# Mutating a minibinder against an Agromyces DUF4352 protein

The target is a DUF4352 domain-containing protein from Agromyces, possibly a single domain of it.

Target sequence: MATKPNLVALAAAGAAVTMMLSGCSSAGPETKKVGESATFDIAVGESKLPVEVAVTSLEEAPAELAEAYADGDEVWFADIDFRYTGDAVDDPATLNILFSGIYAELANGDYLDTTFIGMEECGGAAGGSPTEIVEALASGETVSGCFPLSSDGDNGVTGVYVGSSNFDGGVVWRP

Starting binder sequence: GFYLNFQGGESRRASRQIRKDFARVLRLAKTEEEALEIYRRYVDYALGIYDEDIREEALEFLRGLYERKVAALQ

Predicted complex (target, then binder):
């Protein structure tokens, strides 16, 4: 019984044979090249928070850092610009959740939460306190941050996913 | 730099990631001074967890693992 958890997916495999002609039905999230912006909603529970996001840089961290902290894994630094494009919020602090939707894309297609390894070396978010950052977002300003990403064993970092924690919707940036 | 602040389920994710990364980096420490520096850094990260109960749980995990590491280095 549990060995076929996606029997709907097996019926969709029949539809996937049909949908081979349409291709896009099997596609993952929308993709962008590093440097391009995307306008989409980040889903948080039942809410959708409209944003404009650009991963402006994705570069491997200095080798010394990876050797010292990541126990043989790769560490990458992603620079990301965020702009909240939705309606005014009563409490700007609620916008902090926008930073929860950042993941490394790995070579095997998996997504992995950002790492704290390299956070100090990444330079942190563009200036200001956490309060200043969410107030800037609530004002419609673009906020920039640096987010360290880690590989998972043999599965290296291939991109940055920004979106929902269920990975439905959202956007992946690749070099 | 800013750290992620989480509410509810996102605080759990932050706690799990902080504890995982701490354990990885702490294992590499060769001296008590290195272990203390790592411990202080990760305490700062855990203080950014929004949910108080999850934050205290993470801090307790960090302290316990740190104390075991220091004992092993002696």
């Amino acid at each position: 019984m549990a060995t076929k958890p996606n029997l709907v997916a097996l019926a969709a495999a029949g539809a996937a044979v049909t949908m081979m002609l349409s291709g896009c039905s099997s596609a993952g999230p929308e993709t962008k090249k590093v440097g391009e912006s995307a306008t989409f909603d980040i889903a948080v529970g039942e809410s959708k928070l409209p944003v404009e996001v650009a991963v402006t840089s994705l570069e491997e961290a200095p080798a010394e850092l990876a050797e010292a902290y990541a126990d043989g894994d790769e560490v990458w630094f992603a620079d990301i610009d965020f702009r909240y494009t939705g309606d005014a919020v009563d409490d700007p602090a609620t916008l902090n959740i926008l930073f929860s939707g950042i993941y490394a894309e790995l070579a095997n297609g998996d997504y992995l939460d950002t790492t704290f390894i390299g956070m100090e070396e990444c330079g942190g978010a563009a200036g200001g306190s956490p309060t200043e950052i969410v107030e800037a977002l609530a004002s419609g300003e673009t906020v920039s941050g640096c987010f360290p990403l880690s590989s998972d064993g043999d599965n290296g970092v291939t991109g940055v996913y920004v979106g929902s924690s269920n990975f439905d919707g959202g956007v992946v940036w690749r070099p | 730099g800013f750290y992620l602040n989480f509410q509810g389920g996102e605080s759990r994710r932050a706690s799990r990631q902080i504890r995982k990364d701490f354990a990885r980096v702490l294992r590499l420490a060769k001296t008590e001074e290195e272990a203390l520096e790592i411990y202080r850094r990760y305490v700062d990260y855990a203080l950014g967890i929004y949910d108080e109960d999850i934050r205290e749980e993470a801090l307790e995990f960090l302290r316990g693992l740190y104390e075991r590491k220091v004992a092993a280095l002696q």

All structures are computed, and every change in binding reflects how a structure prediction model rates the interface, not a measurement.

## 1. R13Y

The first candidate, R13Y in the binder's first helix, comes out far behind the starting design in the prediction. Arginine forms a salt bridge with target D113 and hydrogen bonds to target Y103 and the S100 backbone. Tyrosine lacks its charge and multiple donors, which may explain why the binder cannot be placed reliably.

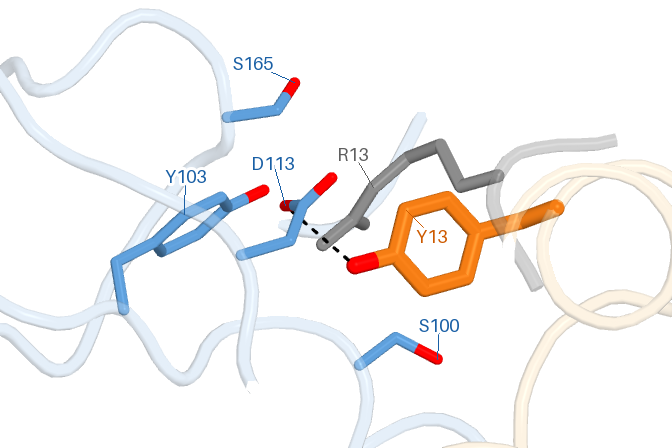
R13Y beside target S100, Y103 and D113, with the old side chain in gray, the new one in orange and target residues in blue. Dashes in these pictures mark polar contacts in a single prediction; the description keeps to bonds found in a majority of the models.

## 2. Q17Y

Q17Y, one turn further along, is a much poorer predicted binder. Glutamine lies against target T114 and F116. No dependable complex emerges with tyrosine, perhaps because a rigid ring fits badly where a slender, flexible chain sat.

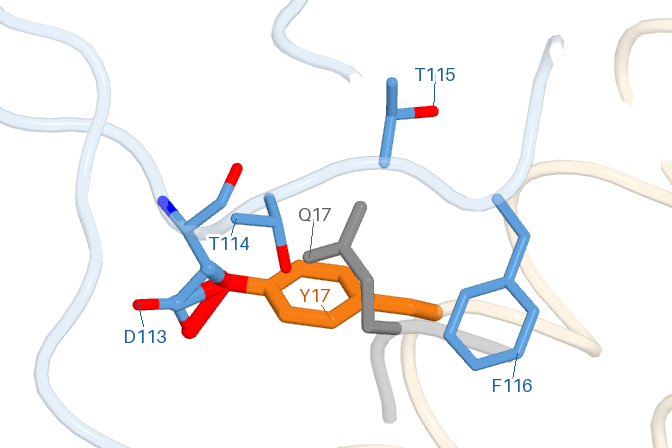
Q17Y with target D113, T114, T115 and F116.

## 3. R24Y

With R24Y, also in the first helix, the modelled interface deteriorates sharply. The arginine pairs with D73 in a target loop, a salt bridge that neutral tyrosine cannot make. The binder's placement becomes uncertain, so lost charge is only a likely cause.

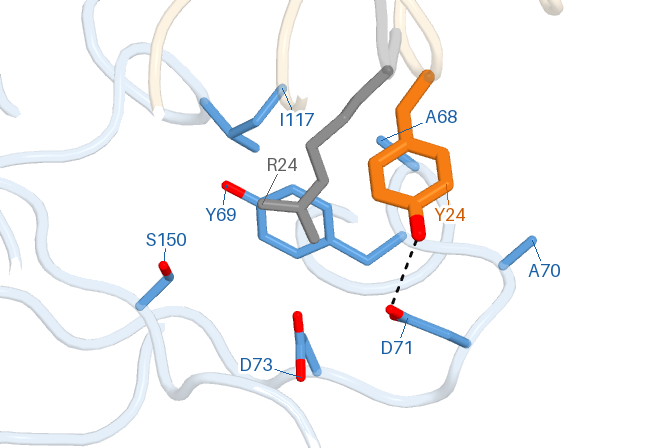
R24Y with target Y69, D71 and D73.

## 4. Y3F and Y45K

Y3F in the binder's N-terminal loop and Y45K in its second helix are together predicted to be very harmful. Y3 touches target M119 and hydrogen bonds to E120, while Y45 covers target F116 and M119. One mutation removes a hydroxyl and the other brings charge to a hydrophobic patch. Either could be responsible, and the complex is too uncertain to offer clues.

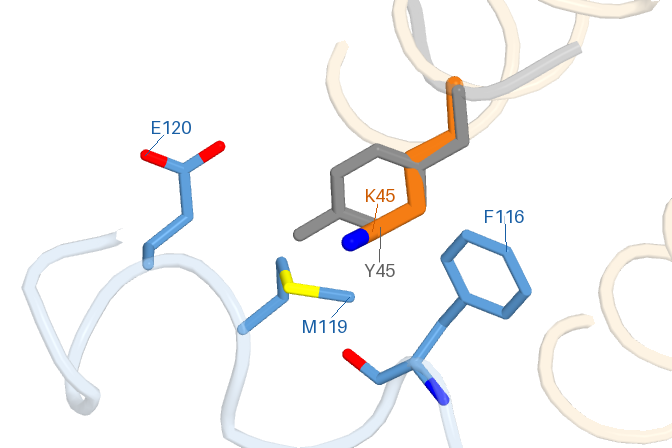
Y45K near target F116, M119 and E120, with the variant laid onto the earlier design's pose.

## 5. Y42F

Y42F, in the second helix, comes out ahead in the prediction. Both rings rest against target F116, and binder L28 gains a contact with target D71. The contacts hardly explain the gain, though shedding a hydroxyl may suit this nonpolar spot. This candidate becomes the running best.

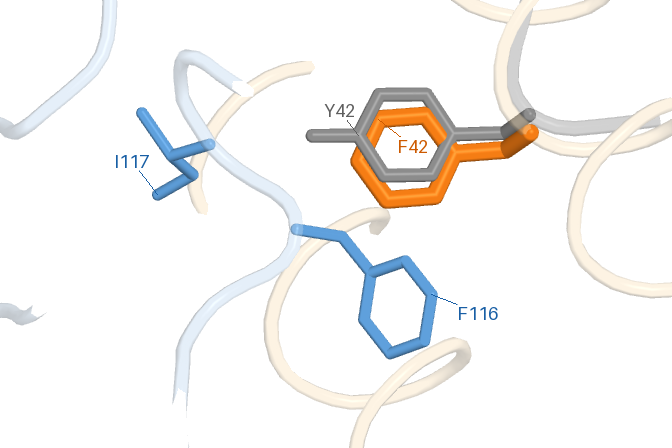
Y42F with target F116 and I117.

## 6. R24V

R24V weakens the modelled interaction relative to the running best. Arginine bonds to target D73 and the A70 backbone, whereas valine only grazes target A68, Y69 and I117. The binder shifts, and its R27 loses a salt bridge to target D71. A short, uncharged side chain seems unable to hold this acidic loop.

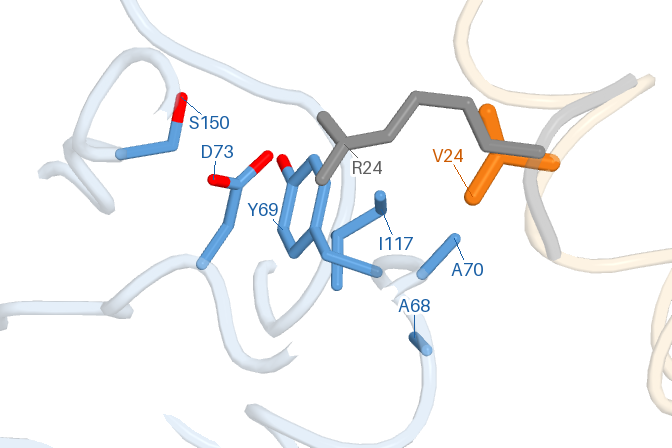
R24V with target Y69, A70, D73 and I117.

## 7. R13M and L28I

Combining R13M and L28I in the first helix gives a far poorer predicted binder. Methionine gives up the arginine's salt bridge and hydrogen bonds, merely brushing target D113. Isoleucine keeps leucine's contact with target Y69 and exchanges D71 for A68. The lost polar network is the likelier cause, given candidate 1, but the mutations are not separated.

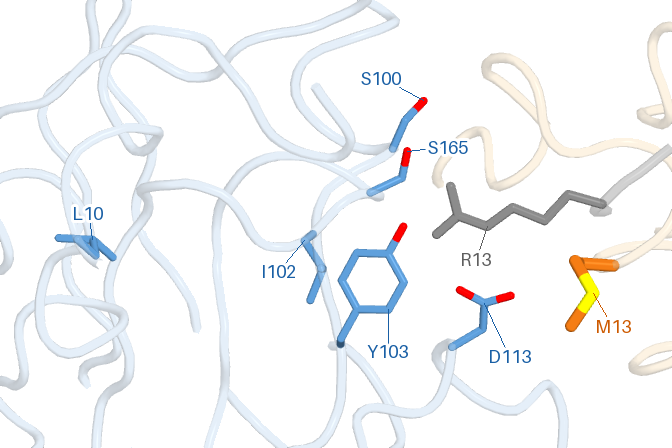
R13M with target S100, Y103 and D113.

## 8. V25A

With V25A, in the first helix, the modelled interface improves. Valine touches target Y69 and I117, and alanine only Y69. Binder R24 now lies against target A70 and D71, though it loses its bond to the A70 backbone, and binder N5 gains a backbone hydrogen bond to target N96. Less bulk may let the helix settle more comfortably. V25A joins Y42F in the running best.

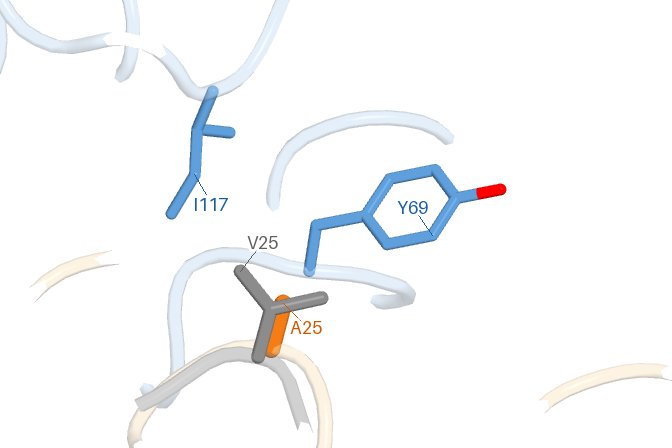
V25A with target Y69 and I117.

## 9. Y3L

Y3L is predicted to be harmless, with no clear benefit either. In the running best, this loop tyrosine makes only glancing contact with target P130, and leucine does the same. The position apparently contributes little in this arrangement, and tyrosine stays.

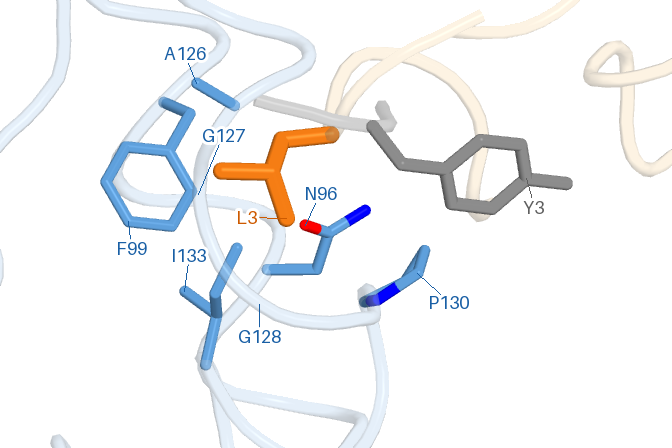
Y3L with target F99, P130 and I133.

## 10. A25L

A25L makes the modelled interaction much weaker. Leucine meets target I117 instead of Y69. Contacts vanish elsewhere too, including binder R13's hydrogen bond to the target S100 backbone and binder D21's packing against target T115. Alanine, valine and leucine fare progressively worse, suggesting that bulk here disturbs the seating of the whole helix.

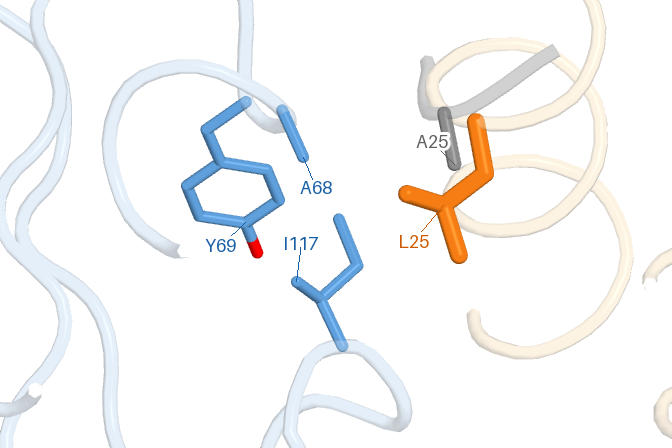
A25L with target A68, Y69 and I117.

## 11. R13T

R13T comes out far behind in the prediction. Threonine touches target D113 but reproduces neither the salt bridge nor the hydrogen bonds to target S100 and Y103. Binder R16 takes up a salt bridge with D113 without rescuing the candidate, so a nearby charge seems no substitute for the full network.

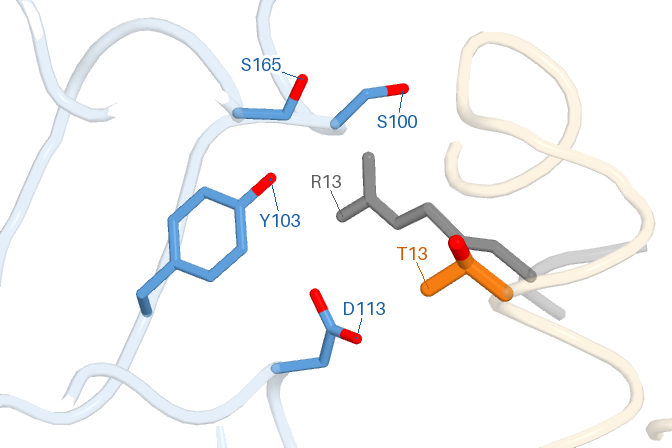
R13T with target S100, Y103 and D113.

## 12. R24N

R24N is predicted to be very harmful. In the running best, arginine lies along target A70, D71 and I117, pairs with D73 and hydrogen bonds to T115 and S150. Asparagine just skims target Y69. Polarity alone appears insufficient without arginine's reach and charge.

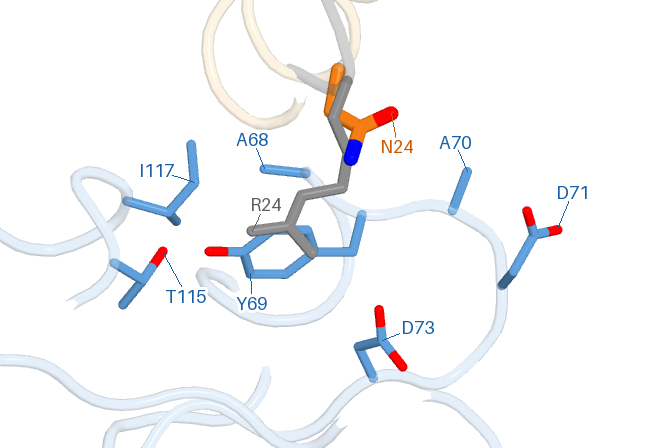
R24N with target Y69, D71, D73 and T115.

## 13. Q7F and L28Q

Q7F in the N-terminal loop and L28Q in the first helix together give a better predicted binder. Q7 has no persistent partner, whereas F7 sits against target D113 and F116 and forms a main-chain hydrogen bond with the backbone of target F99. Q28 keeps leucine's contacts with target A68 and D71, loses Y69 and hydrogen bonds to the E67 backbone.

The binder repositions, and the hydrogen bond from its N5 to target N96 switches from backbone to side chain. Added aromatic contact and a new polar anchor could each help, so neither earns sole credit. Both enter the running best.

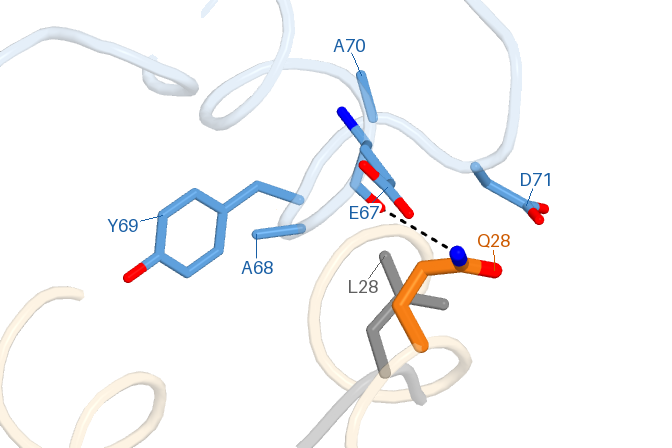
L28Q with target E67, A68, Y69 and D71.

## 14. R13Y

When R13Y is made in the new running best, the modelled interface deteriorates severely. Tyrosine finds no lasting partner in place of target S100, Y103 and D113. Binder N5 also loses target N96, F99 and P130, while gaining F147. The accumulated mutations do not appear to relieve the dependence on this arginine.

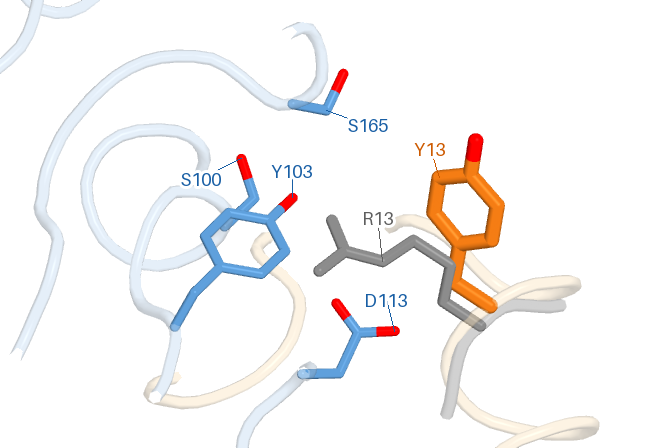
R13Y with target S100, Y103, D113 and S165.

## 15. F6P and R63E

F6P in the N-terminal loop, with R63E in the third helix, comes out about level in the prediction. Proline keeps phenylalanine's contacts with target T114, F116, M119 and F147, losing only P148, while neighbouring loop residues trade partners. Neither residue at position 63 engages the target consistently. A compact nonpolar ring may suffice at position 6, but neither mutation is carried forward.

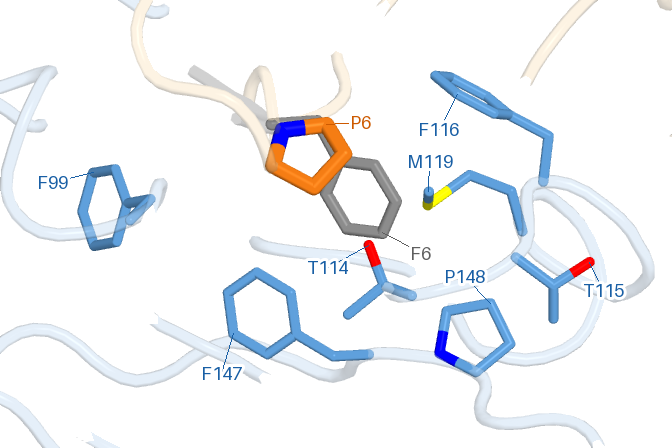
F6P with target T114, F116, M119, F147 and P148.

## 16. F6Y and G8S

F6Y and G8S, both in the N-terminal loop, make the modelled interaction far weaker. Tyrosine retains none of phenylalanine's contacts, serine loses glycine's backbone hydrogen bond to target N96, and binder N5 lets go of target N96, F99 and I133. The hydroxyl may suit a largely hydrophobic site poorly, or the loop may need glycine's flexibility. This candidate cannot distinguish the two, and the running best stands.

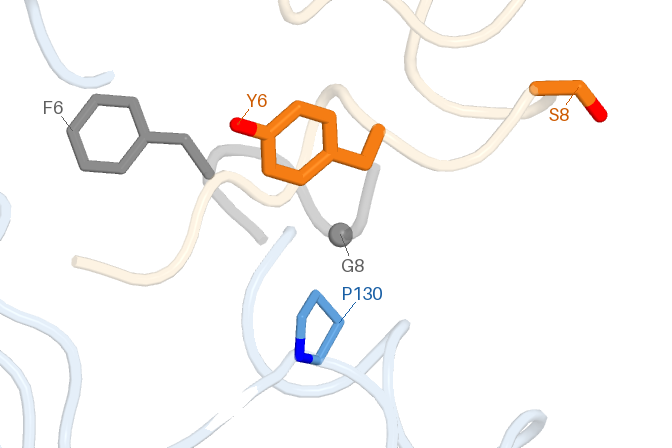
F6Y and G8S with target P130, the old binder laid onto the new pose.

## What the target wants from a binder

The best design overall is candidate 13, carrying Q7F, V25A, L28Q and Y42F. It comes out far ahead of the start in the prediction, with a confidently modelled interface.

Final binder sequence: GFYLNFFGGESRRASRQIRKDFARALRQAKTEEEALEIYRRFVDYALGIYDEDIREEALEFLRGLYERKVAALQ

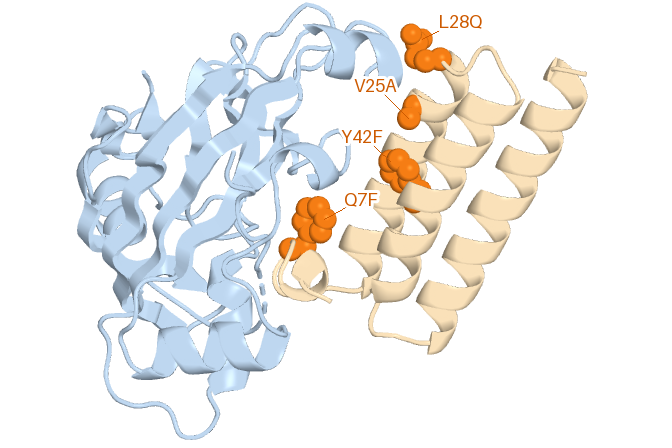
The final complex, with the target in pale blue, the binder in pale orange and side chains that differ from the start as orange spheres.

The predictions favor two arginine anchors on the binder's first helix. R13 links target D113, Y103 and S100, and R24 links target D73, T115 and S150. Every candidate replacing either falls behind, so long, positively charged hydrogen-bond donors seem to suit both sites.

Between them, the models favor mostly nonpolar cover for target F116 and M119. Binder F6, F7, I18, F42 and Y45 supply much of it, with phenylalanine preferred to tyrosine at 42. Binder D21 hydrogen bonds to target T115 and the F116 backbone, and R27 and R41 pair with target D71 and E121, though these three positions are untested.

Position 25, facing target Y69, does best with a small side chain, and position 17 prefers glutamine to tyrosine. F7 and Q28 are supported only as a pair, while position 3 tolerates leucine where tested.

The predictions argue against neutral residues at 13 or 24, bulk at 25 and tyrosine at 17. They also disfavor Y3F with Y45K and F6Y with G8S, without showing which mutation in each pair is responsible.